The target is the bacterial ribonuclease VapC.

Target sequence: MILVDTSVWIDFLHGKETPQVTQLEFLLGEREKVSLCGVILTEILQGIRDNRQYTETLYKLNTLNFLEMSQTVFVTAAEIYRELRKKGITIRKSVDCMIAAVALVNNCSLLHNDRDFEAIATSFPLILLN

Starting binder sequence: MTDDEIIQEFLRRHAEFLRAHGNRPTAAQNIQHLKDFRKEFPAAASIPKLKAILENMSDWLILRQDIINNQ

All structures and binding outcomes described here are computed predictions, and none comes from a measurement.

The first step changes aspartate 59 to tryptophan in the binder's fourth helix, where the aspartate only grazes target Lys60. The variant is a poorer predicted binder than the starting design, which remains the baseline. No reliable complex is modelled, and the loss of so faint a contact explains little, although the bulky indole may be hard to accommodate.

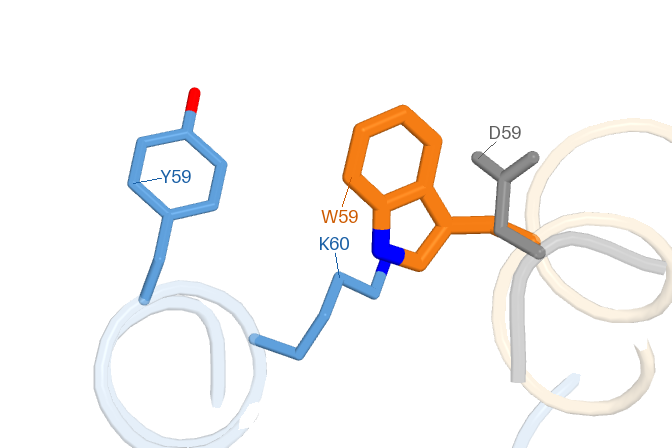
Aspartate 59 to tryptophan, with the old side chain in gray, the new one in orange, and target Tyr59 and Lys60 in blue. Each close-up shows one of several predicted models, with close polar atoms joined by dashes; the text counts only contacts that most of the models share.

The second step combines asparagine 56 to phenylalanine, in the fourth helix, with glutamine 71 to serine at the C-terminus. Asn56 rests against target Gly29 and hydrogen-bonds to its backbone, while Gln71 brushes target His14. Together they give a poorer predicted binder, with no dependable placement on the target. Phenylalanine cannot supply the side-chain hydrogen bond, a plausible cause, but the two replacements are not tested separately.

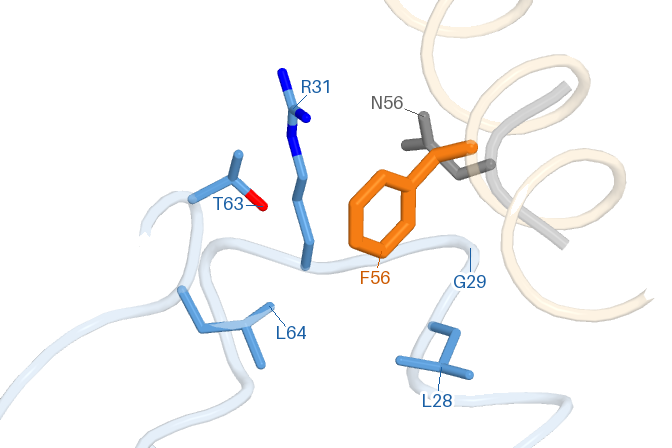
Asparagine 56 to phenylalanine, near target Leu28, Gly29 and Arg31.

Leucine 63 to glutamine and isoleucine 67 to leucine come next, both in the fourth helix. Leu63 lies against target Glu56, Thr57 and Lys60, and Ile67 against target Gln53. This variant is also a poorer predicted binder than the baseline. Its contacts cannot be assigned with confidence. A polar amide may suit the surface beneath position 63 less well than a hydrocarbon, though the altered branching at 67 could also contribute.

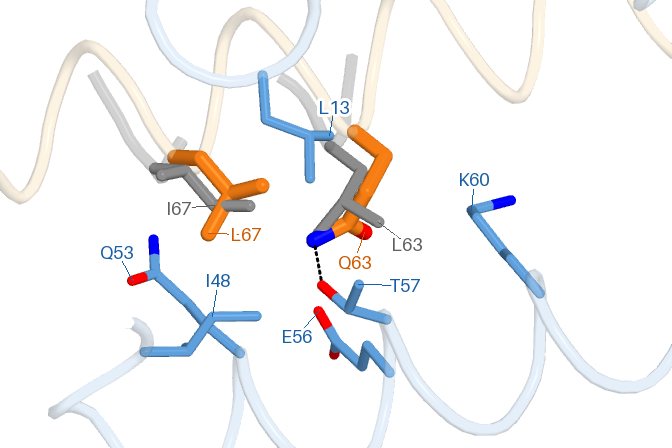
Leucine 63 to glutamine and isoleucine 67 to leucine, with target Gln53, Glu56, Thr57 and Lys60.

In the first helix, histidine 14 to glutamine replaces a binder residue that leans on target Phe26. The result is a comparable predicted binder, and the baseline is kept. Gln14 still meets that ring, and binder Leu61 gains contact with target Glu25. The position apparently does not require an imidazole.

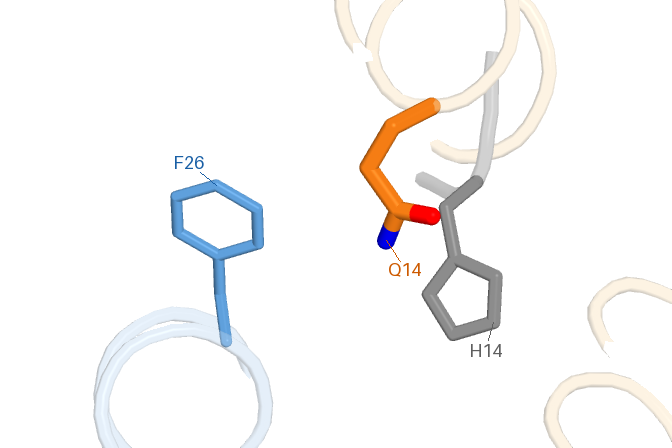
Binder histidine 14 to glutamine, beside target Phe26.

The fifth step changes arginine 64 to methionine in the fourth helix. The arginine touches target Phe12 and Leu13, hydrogen-bonds to the backbone of the former, and forms a salt bridge with target Glu25. A far poorer predicted binder results, for which no convincing complex is modelled. Methionine is long and flexible but has neither charge nor side-chain hydrogen-bond donors, which suggests that arginine's polar interactions matter here.

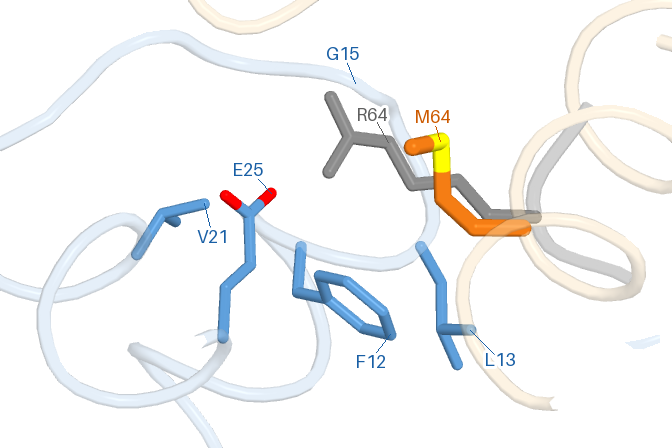
Arginine 64 to methionine, with target Phe12, Leu13 and Glu25.

Glycine 22 to asparagine alters the loop after the binder's first helix, where the glycine makes marginal contact with target Glu17. As a predicted binder the variant is about level with the baseline, and it is not retained. Asn22 finds no consistent partner on the target, so the added side chain probably contributes little.

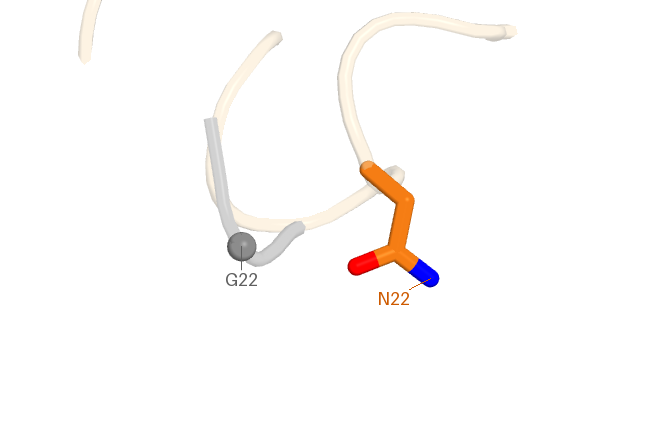
Glycine 22 to asparagine, with the old binder superimposed on the new pose and no target residue near enough to draw.

In the same loop, arginine 24 to asparagine shortens a side chain that only skims target His14 and Gly15. Predicted binding is essentially unchanged, and the baseline stands. Asn24 has no persistent target contact, while binder Ile67 picks up target Leu13. In this arrangement of the loop, the arginine seems to offer little that can be lost.

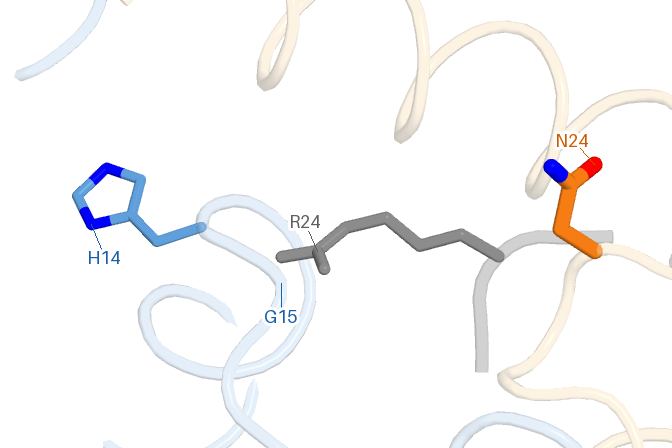
Arginine 24 to asparagine, near target His14 and Gly15.

Asparagine 23 to histidine replaces the intervening loop residue, which touches target Glu17 and hydrogen-bonds to it. The variant is a similar predicted binder and is not carried forward. His23 contacts target Glu17, Thr22 and Glu25, with hydrogen bonds to the latter two. These exposed polar interactions may do little more than replace those made with water.

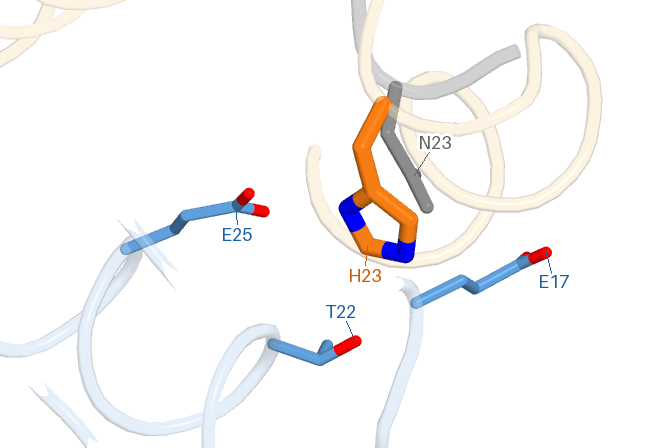
Asparagine 23 to histidine, with target Glu17, Thr22 and Glu25.

The ninth step pairs asparagine 23 to glycine with isoleucine 53 to phenylalanine. Asn23 bonds to target Glu17, and Ile53, in the fourth helix, sits against target Gly29 and Glu30. The pair makes a better predicted binder and becomes the baseline. Gly23 hydrogen-bonds through its backbone to target Thr22, while Phe53 keeps the isoleucine's partners and adds target Phe26. Binder Arg24 now meets target Glu17, binder Asn30 bonds to target Glu25, and binder Met57 trades target Gly29 for Glu25. Aromatic packing and a more pliable loop could each help, but their contributions cannot be separated.

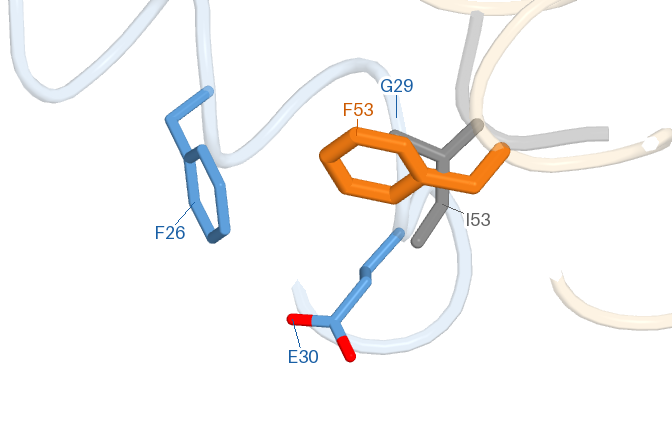
Isoleucine 53 to phenylalanine, with target Phe26, Gly29 and Glu30.

On this baseline, arginine 24 to methionine changes the loop residue that now lies against target Glu17. The outcome is a poorer predicted binder. Met24 touches the same glutamate, so the contacts alone do not explain the decline. A positive charge near that acid may be useful in the altered loop, even though asparagine is tolerated in the starting design.

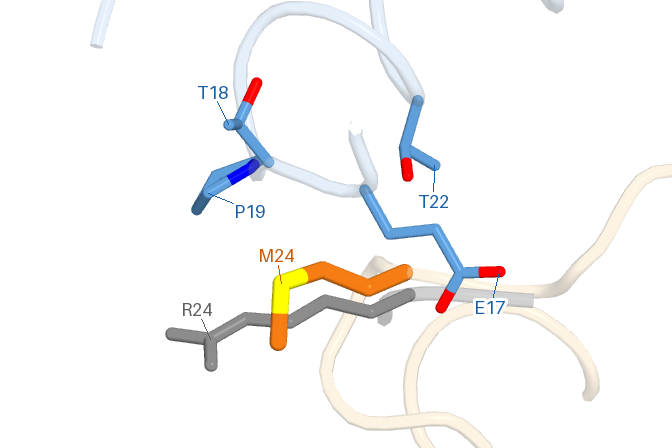
Arginine 24 to methionine, with target Glu17, Thr18, Pro19 and Thr22.

Asparagine 30 to serine, in the second helix, is then combined with methionine 57 to tyrosine, in the fourth. Asn30 hydrogen-bonds to target Glu25, and Met57 covers target Glu25 and Phe26. This combination is a much poorer predicted binder, and its position on the target is uncertain. Serine may be too short to reach the glutamate, or the rigid tyrosine ring may not fit where methionine can bend.

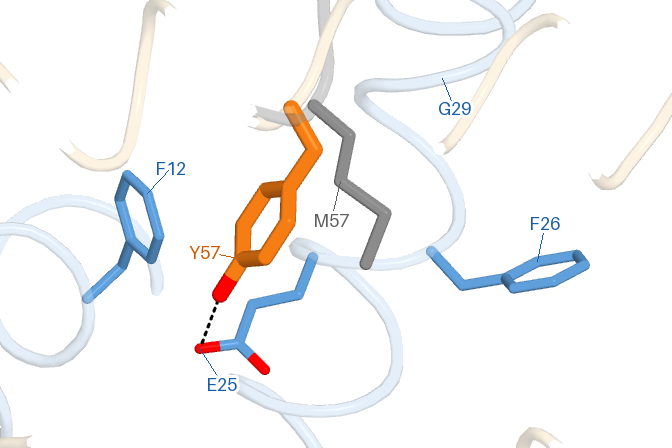
Methionine 57 to tyrosine, with target Phe12, Glu25, Phe26 and Gly29.

The twelfth step repeats asparagine 30 to serine, this time with asparagine 70 to lysine. Asn30 has its bond to target Glu25, and Asn70, at the end of the fourth helix, touches target Gln53. Again the variant is a far poorer predicted binder, without a trustworthy bound structure. The shared serine is a possible cause of both declines, but it is never tested alone, and the longer, charged lysine may carry its own cost.

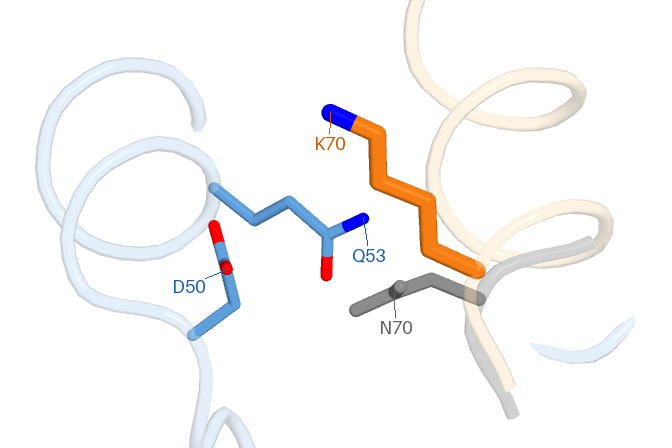
Asparagine 70 to lysine, near target Asp50 and Gln53.

Proline 25 to arginine is tried alongside asparagine 56 to tryptophan. Pro25, in the loop, lightly touches target Glu17 and Thr22, while Asn56 holds its hydrogen bond to the backbone of target Gly29. Relative to the baseline, this is a far poorer predicted binder. No new contacts can be reliably described. Both variants with an aromatic residue at 56 lose ground, consistent with a preference for the small amide, although each includes another replacement.

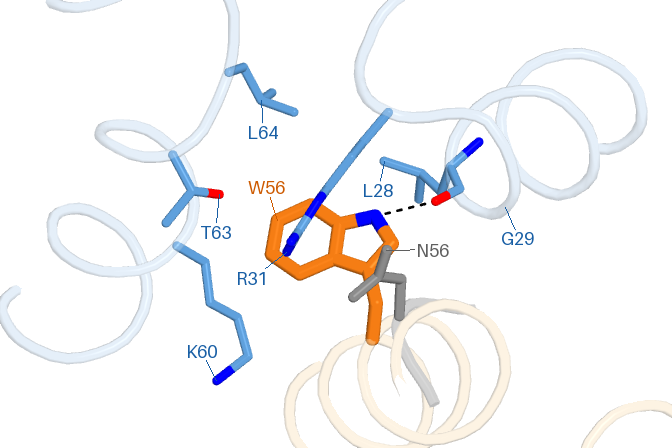
Asparagine 56 to tryptophan, with target Leu28, Gly29, Arg31 and Leu64.

Leucine 63 to phenylalanine revisits the fourth-helix residue that rests on target Glu56, Thr57 and Lys60. The replacement yields a far better predicted binder, which becomes the baseline. Phe63 keeps those neighbours and also reaches target Phe12 and Leu13, probably burying hydrophobic surface that leucine leaves uncovered. In the binder's loop, Arg24 gains target Thr18 and Pro19, and Pro25 settles against target Thr22. Hydrogen bonds from binder Asn30 to target Glu25 and from the backbone of binder Asp66 to target Gln53 disappear, as does contact between binder Arg64 and target Gly15, so these appear dispensable here.

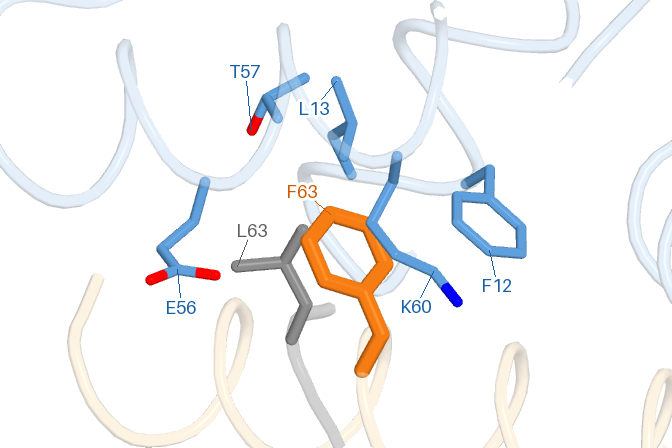
Leucine 63 to phenylalanine, with target Phe12, Leu13, Glu56, Thr57 and Lys60.

The adjacent position is changed next, arginine 64 to glutamine. In this baseline the arginine lies on target Phe12, hydrogen-bonds to the target backbone at Phe12 and Lys16, and forms salt bridges with target Glu17 and Glu25. The glutamine variant is a much poorer predicted binder. Gln64 preserves both interactions with target Phe12 and hydrogen-bonds to target Glu25, as binder Asn30 once more does, but the salt bridges and the bond to target Lys16 are gone. Taken with the methionine result, this points to a need for arginine's charge and reach.

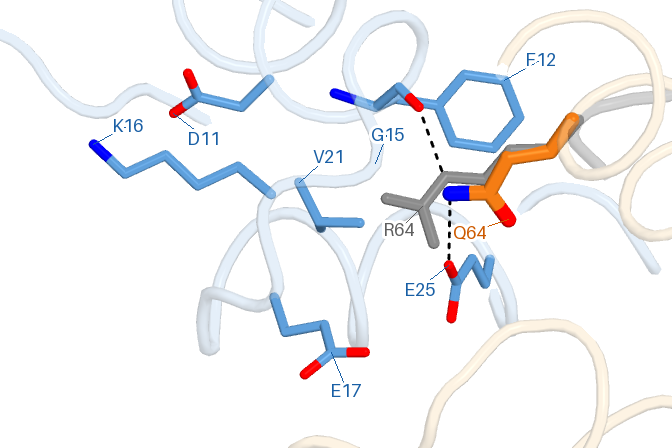
Arginine 64 to glutamine, with target Phe12, Lys16, Glu17 and Glu25.

Proline 25 to leucine replaces the loop residue now resting on target Thr22. This step produces a far poorer predicted binder, and the proline is kept. Leu25 still touches the threonine and adds a backbone hydrogen bond to it. However, binder Leu18 loses its contact and binder Gly23 its hydrogen bond with that same residue, and binder Arg24 parts from target Glu17. Proline's constrained backbone probably holds the loop in a shape that serves its neighbours.

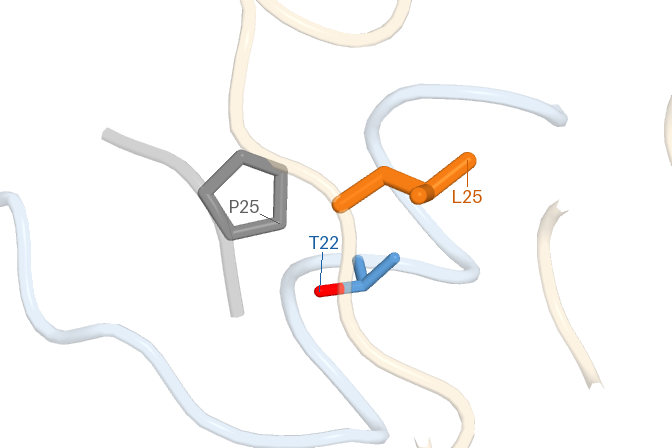
Proline 25 to leucine, beside target Thr22.

The best design overall is that of the fourteenth step, a far better predicted binder than the start, with a confidently modelled interface. It carries asparagine 23 to glycine, isoleucine 53 to phenylalanine and leucine 63 to phenylalanine.

Final binder sequence: MTDDEIIQEFLRRHAEFLRAHGGRPTAAQNIQHLKDFRKEFPAAASIPKLKAFLENMSDWLIFRQDIINNQ

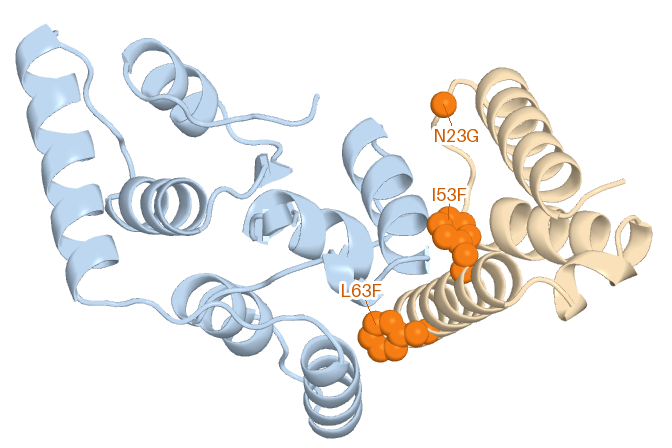
The final complex, with the target in pale blue, the binder in pale orange and the side chains that differ from the start as orange spheres.

Against VapC, the predictions favor a fourth helix that combines aromatic packing with well-placed polar groups. Phenylalanine at binder position 63 has the clearest support, reaching target Phe12 and Leu13. Nearby, binder Trp60, which is never varied, lies against target Trp9, Phe12, Leu28, Lys60, Leu61 and Leu64. Binder position 64 favors arginine, which engages both the target backbone and target Glu17 and Glu25, while position 56 appears to suit a small hydrogen-bonding residue facing target Gly29. Binder Leu11, His14, Phe53 and Met57 surround target Phe26, with glutamine tolerated at 14. In the binder's loop, the favored sequence is Gly23, Arg24 and Pro25, running along the target from Glu17 to Thr22, although Gly23 and Phe53 are supported only as a pair.

The predictions disfavor neutral replacements for binder Arg64, tryptophan at 59 and, once the loop is engaged, methionine at 24 or leucine at 25. With less certainty, because they occur only in paired replacements, they also argue against aromatic residues at 56, tyrosine at 57, glutamine at 63 and serine at 30.